# Reading a minibinder's interface with YhbY

The surface covered by this 85-residue minibinder was an exposed strand edge and the neighbouring helix of YhbY, an RNA-binding ribosome assembly protein from Bacillota. All structures and binding effects here were computed, not measured, and may be mistaken.

Target sequence: MLTSKQRSNLKSIAANLDPVAQCGKNGIGENMVKSLSDALEARELIKVNVLTNAEDDAKSLGAELATALRAECVAVIGRKVILYRRSSRKDFKHIEF

Starting binder: RAVFRRARENGAAILLAPPGDPALLEAAREISDEAEEVLEFLRRARRTADYIGLILDSDGNFFFMPYTRSELPAVLERFGVTVED

The two are predicted to dock like this:
């Protein structure tokens, strides 16, 4: 579980990231979940851009993604969803926050 | 420059090409004429990615994923795409 300080630190780190994905708002498919899971294992902190004009749609998708990925939804900023999950890879140099 | 396409019986499909490839740009316009952020995403991806995968899920979802050259073999294997020269 992330503290408020940890969440703020991760959000700050994510501000400089380019999105790793651009996706529509039509819900979550298994290939999307698997692809994003692989990205989390490789990077631990990712930004996903959602094609929607409604911030509430991005927040809803972010919550669904976090649940499906067993990840933390760090923040939803406009149409960007920021997700964090500690990599399970051996010898991975984890993000310090 | 390589363009890889695969459609599977479960309805999932992938178009995998370099970020500037016309096939990706055309696909982006077909999906949404008003999705200027997709075009900007593809333009920015040239700085950090060797390939972009456009993945269409069976539920009508789509997404674009950037990949490096080192990631490509695993992606091709997952979608059952044979690597060409």
């Amino acid at each position: 579980m992330l503290t408020s300080k940890q969440r703020s630190n991760l959000k700050s780190i994510a501000a400089n990231l380019d999105p790793v994905a651009q996706c529509g708002k039509n819900g979550i498919g298994e290939n999307m979940v698997k692809s994003l899971s692989d990205a989390l294992e490789a990077r631990e902190l990712i930004k996903v851009n959602v094609l929607t004009n409604a911030e509430d749609d991005a927040k809803s998708l972010g919550a669904e993604l976090a649940t499906a990925l067993r990840a933390e939804c760090v923040a939803v900023i406009g149409r960007k969803v920021i997700l964090y999950r500690r990599s399970s890879r051996k010898d991975f140099k984890h993000i310090e926050f | 420059r390589a363009v890889f396409r695969r459609a599977r019986e479960n309805g999932a499909a992938i178009l995998l090409a370099p970020p500037g490839d016309p096939a990706l740009l055309e696909a982006a316009r077909e999906i949404s004429d008003e999705a200027e952020e997709v075009l900007e995403f593809l333009r920015r991806a040239r700085r950090t990615a060797d390939y972009i995968g456009l993945i269409l899920d069976s539920d009508g979802n789509f997404f674009f994923m950037p990949y490096t050259r080192s990631e490509l073999p695993a992606v091709l294997e997952r979608f059952g795409v044979t690597v060409e020269d």

The binder's third strand paired with the target's strand around Gln22, flanked by the binder's second and third helices. Mutated residues always belong to the binder, and their contact partners to the target. Each variant was built on the current lead, initially the starting binder, and its mutations were kept only if predicted binding improved.

## 1. A35R and F63L

Ala35, in the second helix, had no lasting contact, while Phe63, on the pairing strand, lay against the target's Cys23, Asn31, Met32 and Ser35. Against the target, these mutations made for an essentially unchanged binder in the prediction. Arg35 found no partner, and Leu63 met Val20, Ala21, Ser35 and Leu36, suggesting that another hydrophobic side chain could serve here.

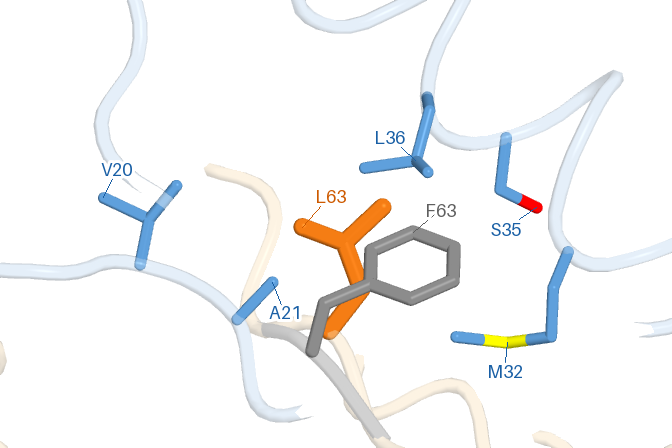
F63L near the target's Val20, Ala21, Met32, Ser35 and Leu36, with the old binder laid onto the new pose, the old side chain gray, the new one orange and target residues blue. Throughout, dashed lines are the polar contacts of just the one model drawn; a bond that most other predictions lack is treated as absent in the text.

## 2. F62Y and F64E

These strand phenylalanines made backbone hydrogen bonds and side-chain contacts, Phe62 with the target's Gly24 and Phe64 with Gln22. Phe62 also touched Leu51. Swapping in tyrosine and glutamate left a weaker predicted binder. No reliable pose emerged, so a penalty for burying glutamate is only a guess.

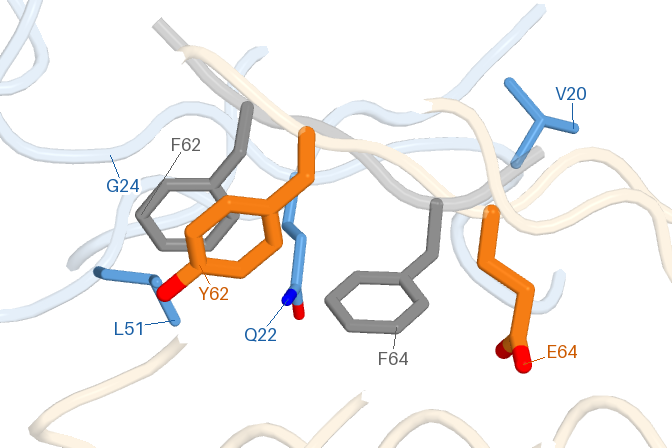
F62Y and F64E with the target's Val20, Gln22, Gly24 and Leu51.

## 3. E37Y, Y67Q and R78L

Glu37, in the second helix, bonded to the target's Asn49 and Arg79 and touched Leu51. Tyr67 grazed Ser35, and Arg78, in the third helix, engaged Lys34, Ser35 and Asp38. Predicted binding went down. The complex could not be placed with confidence, though removing salt bridges on both flanks was a plausible cause.

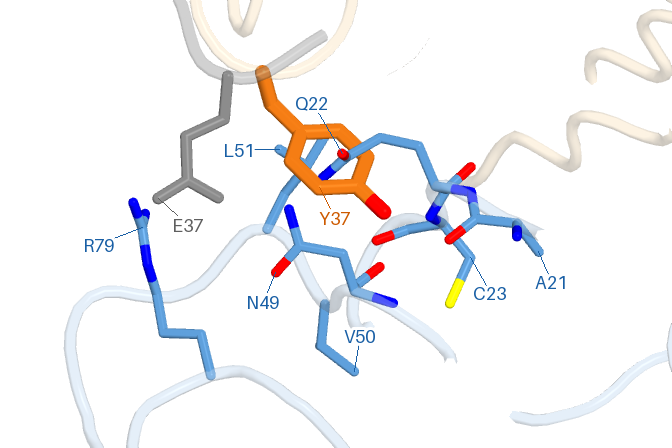
E37Y laid onto the earlier design's pose, near the target's Gln22, Asn49, Leu51 and Arg79.

## 4. V38T and P66A

Val38, in the second helix, rested against the target's Gln22 and Leu51, and Pro66, on the pairing strand, against Val20. The pair made for a far better predicted binder and became the current lead.

Thr38 hydrogen-bonded to Gln22. Ala66 made a backbone-to-backbone hydrogen bond with Val20, and its backbone also bonded to Arg43. Proline lacks the amide hydrogen that strand pairing uses, so replacing it probably extended the pairing at this end, although the bond from the binder's Phe62 to Gly24 was lost at the other. The binder's Glu71 also gained a salt bridge with Arg43. Neither mutation was tested alone.

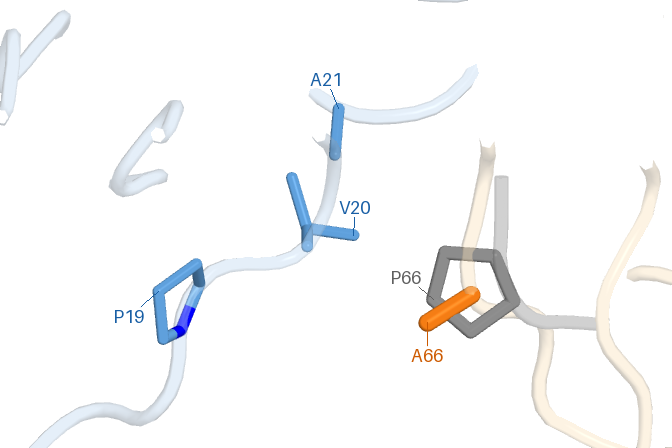
P66A beside the target's Pro19, Val20 and Ala21.

## 5. N10L and T48S

Asn10, in a loop, brushed the target's Asn31, and Thr48, in the second helix, brushed Asp18. The swaps left an about equally good binder in the model. Leu10 stayed peripheral. Ser48 hydrogen-bonded to Asp18, but the bond from the binder's Thr38 to Gln22 disappeared, perhaps cancelling any gain.

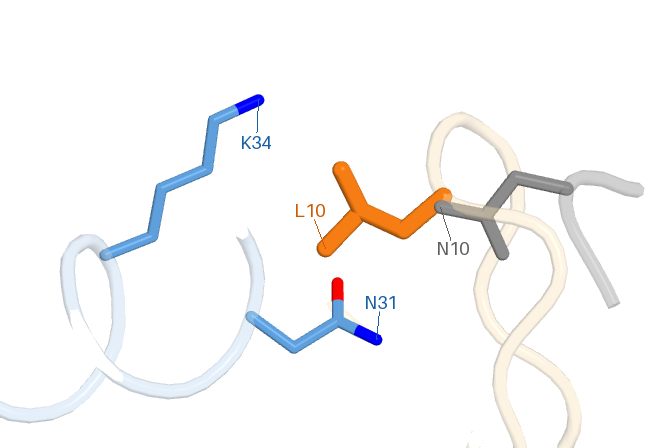
N10L near the target's Asn31 and Lys34.

## 6. E34D and E37K

Glu34, in a loop, formed a salt bridge with the target's Arg79, while Glu37 bonded to Gln22 and Asn49 and touched Leu51. Predicted binding stayed roughly put. Both new residues touched Leu51 without those polar bonds, suggesting that the bonds contributed little.

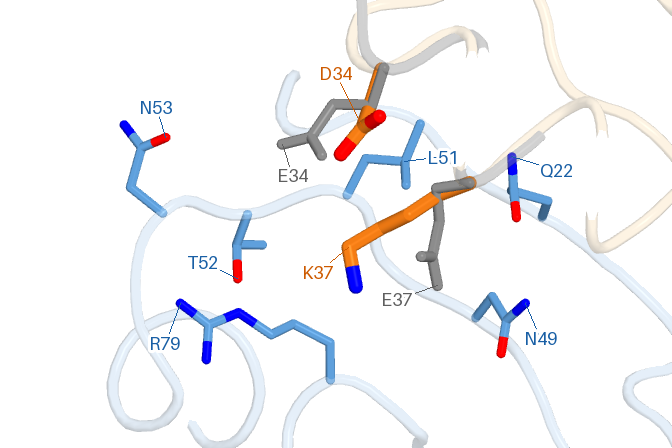
E34D and E37K near the target's Gln22, Asn49, Leu51 and Arg79.

## 7. D57L, E71Q and R78K

Asp57, on the second strand, grazed the target's Asn31. In the third helix, Glu71 touched Ala42 and paired with Arg43, and Arg78 met Lys34 and Ser35. These mutations made for a worse predicted binder. Leu57 settled against Asn31 and Lys78 paired with Asp38, but neutral Gln71 lost the salt bridge to Arg43, which may have mattered more.

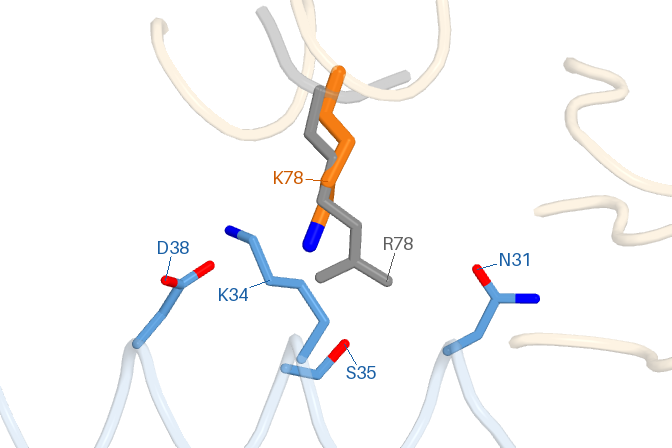
R78K with the target's Asn31, Lys34, Ser35 and Asp38.

## 8. E37P, D57M and A66M

Glu37 contacted the target's Gln22, Asn49 and Leu51, Asp57 skimmed Asn31, and Ala66 bonded to Val20 and Arg43. The swaps left a weaker binder in the prediction. Met66 kept the pairing with Val20 but lost the Arg43 bond, while Pro37 and Met57 made only glancing contact. Proline may also have disturbed the binder's second helix.

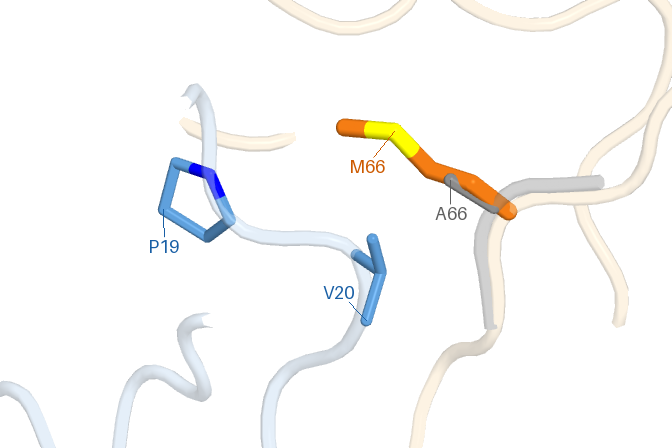
A66M beside the target's Pro19 and Val20.

## 9. R44Y, D57Y and E71Q

Arg44, in the second helix, paired with the target's Asp18, and Glu71 with Arg43, while Asp57 lightly touched Asn31. Predicted binding fell sharply. Tyr57 hydrogen-bonded to the backbone of Asn31 and Met32, but Tyr44 only grazed Asp18 and Gln71 lost contact. Giving up both salt bridges probably outweighed the new bonds.

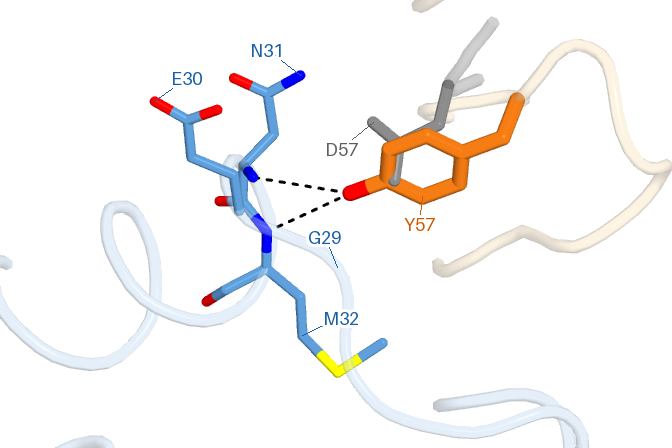
D57Y near the target's Gly29, Glu30, Asn31 and Met32.

## 10. L56Q, A74R and D85Q

Leu56 on the second strand, Ala74 in the third helix and the terminal Asp85 all lacked lasting target contacts. The mutations made for a better predicted binder, which became the current lead with all three carried forward.

Arg74 lay against Asp38 and formed a salt bridge with it, the backbone of Gln56 bonded to Asn31, and Gln85 stayed clear. The binder's Asp57 now hydrogen-bonded to the target backbone from Gly29 to Met32. Exposed amides at the start of a helix suit a carboxylate, so this capping may have helped alongside the new salt bridge.

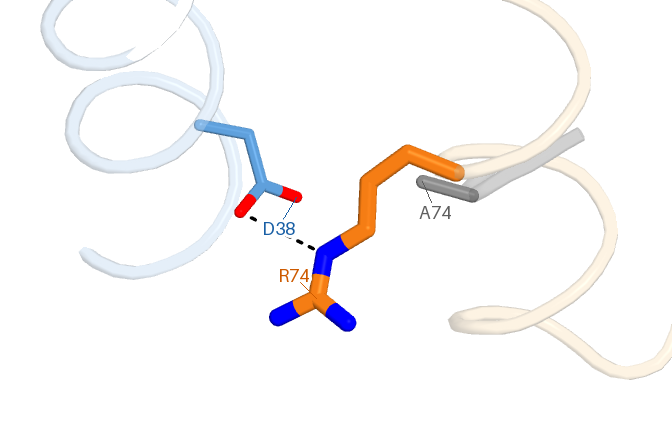
A74R with the target's Asp38.

## 11. F41E and I55N

Phe41, in the second helix, covered the target's Pro19, Val20, Ala21 and Gln22, and Ile55, on the second strand, brushed Asn31 and Ser35. The swaps left a far weaker predicted binder. Glu41 bonded to Gln22 and Arg79, which apparently could not replace a broad nonpolar contact. Asn55 remained marginal, though losing isoleucine may have loosened the binder's own fold.

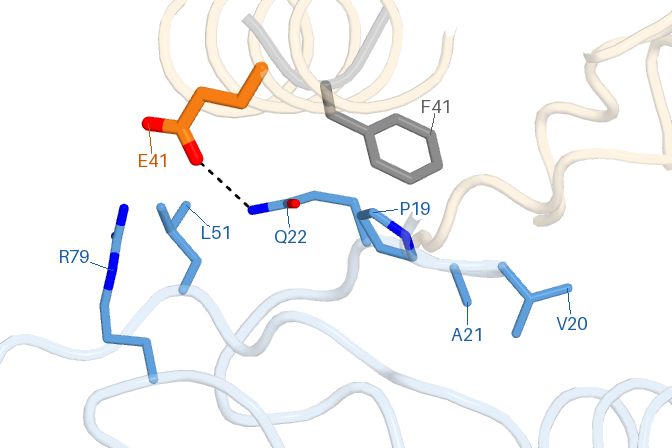
F41E near the target's Pro19, Val20, Ala21, Gln22 and Arg79.

## 12. R44Q, F62Y and F64A

Arg44 and Phe62 had no lasting contacts in the current lead, and Phe64 paired with the target's Gln22 through its backbone. Modelled binding went down. Ala64 kept that bond, while Gln44 grazed Asp18 and Pro19 and Tyr62 grazed Gly24. These contacts explained little, but the binder's Gln56 and Asp57 also lost bonds to Asn31 and Gly29.

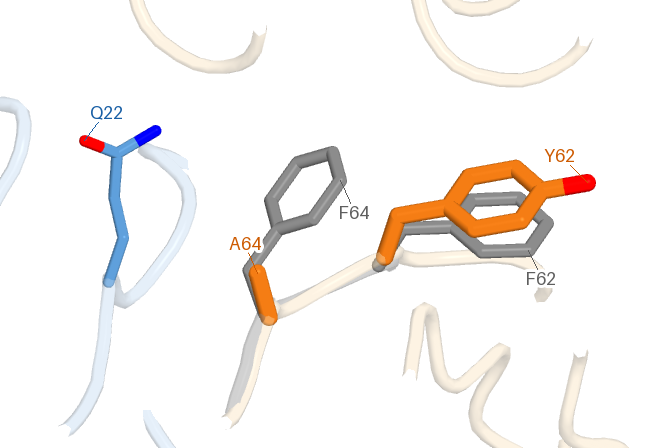
F62Y and F64A with the target's Gln22.

## 13. Y67E and E71I

Tyr67, on the pairing strand, skimmed the target's Ser35 and Arg43, and Glu71 engaged Ala42 and Arg43. The pair made for a worse predicted binder. Glu67 found no partner and Ile71 only grazed Asp38. With the bond from the binder's Ala66 also gone, Arg43 lost its polar partners, a likely cost.

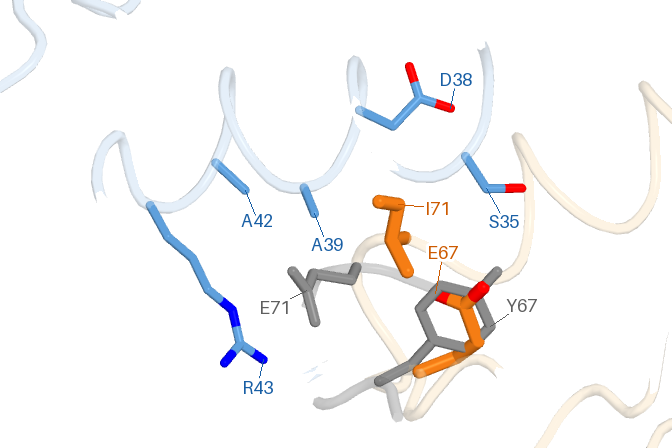
Y67E and E71I near the target's Ser35, Asp38, Ala42 and Arg43.

## 14. F63W, M65Q and R78E

Phe63 sat against the target's Cys23, Asn31, Met32 and Ser35, nearby Met65 against Ala21, Ser35 and Leu36, and Arg78 against Lys34 and Asp38. The swaps left a weaker binder in the model. Trp63 lost Ser35, Gln65 bonded to the backbone of Ser35 but lost Leu36, and Glu78 put negative charge near Asp38. Poorer hydrophobic packing and repulsion could both have contributed.

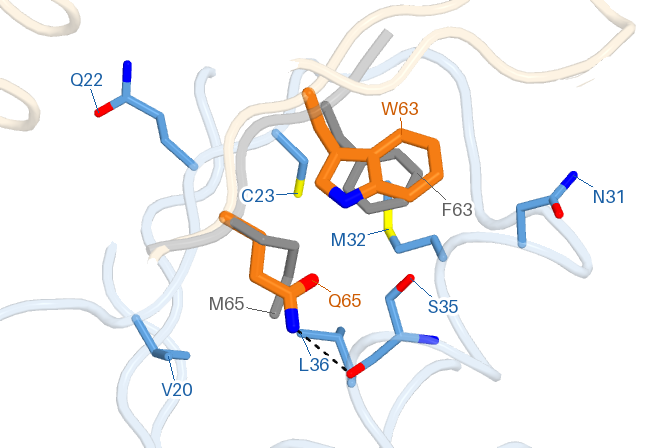
F63W and M65Q near the target's Cys23, Asn31, Met32, Ser35 and Leu36.

## 15. E71F and R78S

Glu71 and Arg78 formed salt bridges with the target's Arg43 and Asp38, respectively. Predicted binding dropped. Phe71 lay against Asp38 and Ala42, and Ser78 hardly reached Lys34 or Asp38. Nonpolar contact seemed a poor trade for charge pairing along this helix.

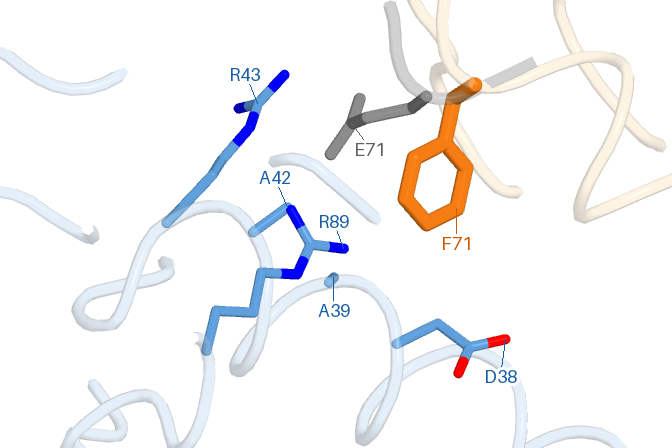
E71F near the target's Asp38, Ala39, Ala42 and Arg43.

## 16. E34Q, F41V and M65N

Glu34 touched the target's Leu51, Phe41 covered Pro19 through Gln22, and Met65 met Ala21, Ser35 and Leu36. These mutations made for a far worse predicted binder. The pose was too uncertain to read, but shrinking Phe41 and making position 65 polar may have stripped nonpolar contact from both sides of the target's strand.

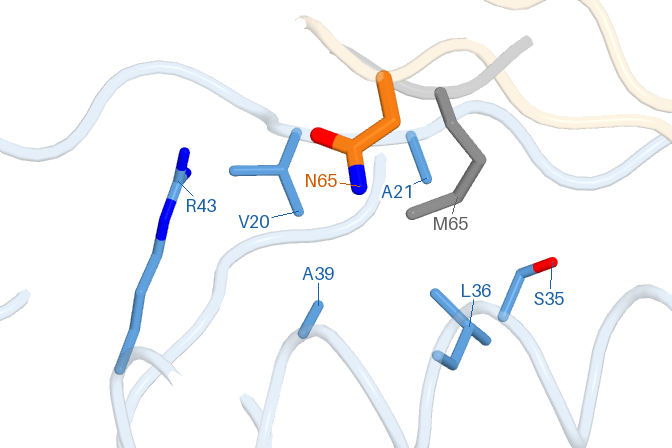
M65N near the target's Ala21, Ser35, Leu36 and Ala39.

## 17. I55L, D59E and R78K

Ile55 brushed the target's Asn31 and Ser35, the loop residue Asp59 brushed Gly27, and Arg78 engaged Lys34 and Asp38. These conservative swaps left a weaker predicted binder. Lys78 kept the Asp38 salt bridge, Leu55 grazed Ser35 and Glu59 lost contact. The cause was unclear, though the binder's Thr38 also lost its bond to Gln22.

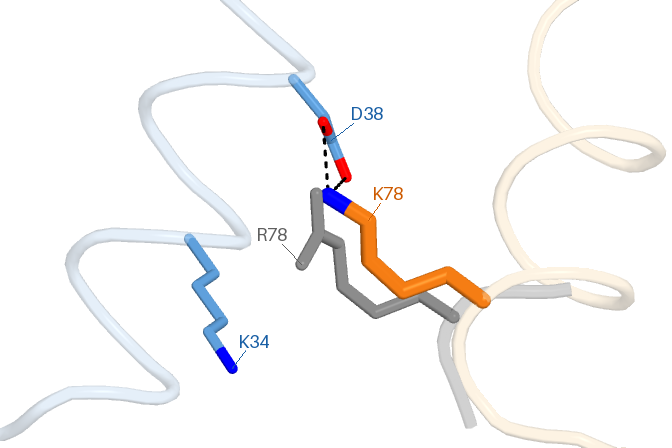
R78K with the target's Lys34 and Asp38.

## 18. D57S and R78D

Asp57 capped the target's helix at Gly29 through Met32, and Arg78 paired with Asp38 beside Lys34. Computed binding went down. Ser57 merely grazed Asn31, while Asp78 paired with Lys34 but sat near the like charge of Asp38. Losing the cap and reversing the charge were both plausible costs.

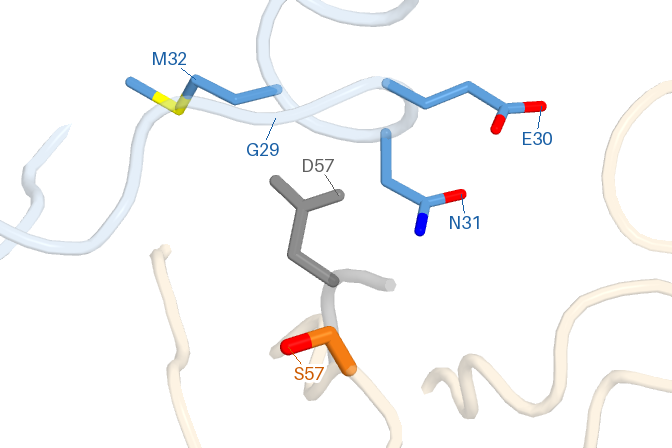
D57S near the target's Gly29, Glu30, Asn31 and Met32.

## 19. A12G, F63L and E71D

Ala12, in a loop, skimmed the target's Asn31, Phe63 met Cys23, Asn31, Met32 and Ser35, and Glu71 engaged Ala42 and Arg43. The mutations made for a worse predicted binder. Gly12 lost contact, Leu63 touched Ala21, Cys23, Met32 and Leu36, and Asp71 kept Arg43 but lost Ala42. Leucine had been tolerated in variant 1, so the cost may have come from the other mutations, or from this lead losing bonds between the binder's Gln56 and Asp57 and the target's Asn31.

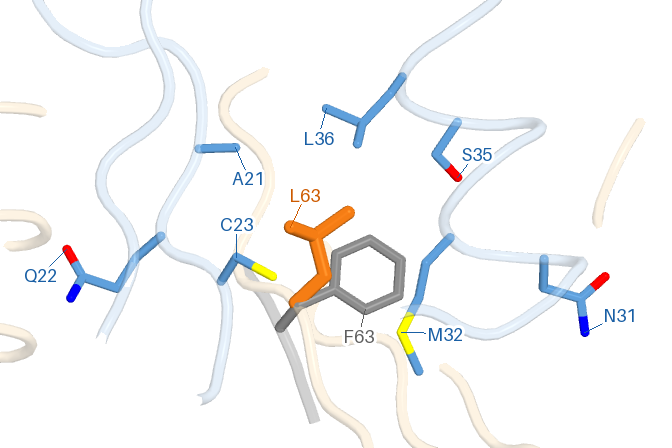
F63L near the target's Ala21, Cys23, Met32 and Leu36.

## What YhbY wants from a binder

The best design was variant 10, carrying V38T, L56Q, P66A, A74R and D85Q. It had a confidently modelled interface and was predicted to bind far better than the starting binder.

Final binder: RAVFRRARENGAAILLAPPGDPALLEAAREISDEAEETLEFLRRARRTADYIGLIQDSDGNFFFMAYTRSELPRVLERFGVTVEQ

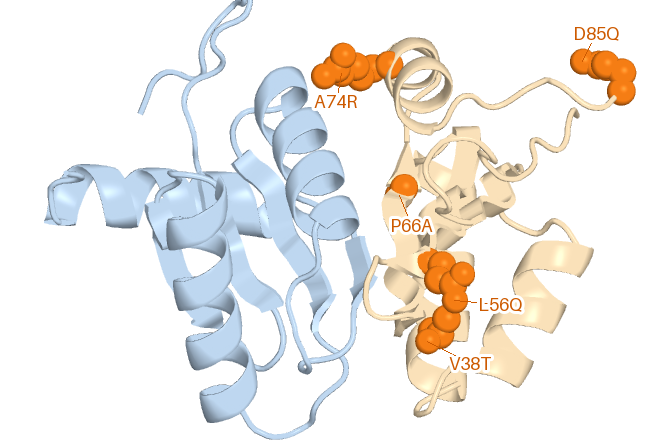
The final complex, with the target pale blue, the binder pale orange and side chains that differ from the start as orange spheres.

Because mutations always came in groups, each preference is an inference. The predictions favor a binder strand whose backbone pairs with the target's Gln22 and Val20 at positions 64 and 66, with a small residue such as alanine at 66. Around it they favor an aromatic ring at binder position 41, hydrophobic side chains at 63 and 65, and threonine at 38 to bond with the target's Gln22.

Along the target's helix, they favor aspartate at binder position 57 as a cap, glutamate at 71 facing Arg43, and arginines at 74 and 78 facing Asp38. Binder positions 10, 34, 35 and 48 appeared more forgiving, and 37 accepted lysine. The predictions argue against proline at 37 or 66, small or charged residues at 41, polar residues at 65, neutral residues at 71 and acidic residues at 78.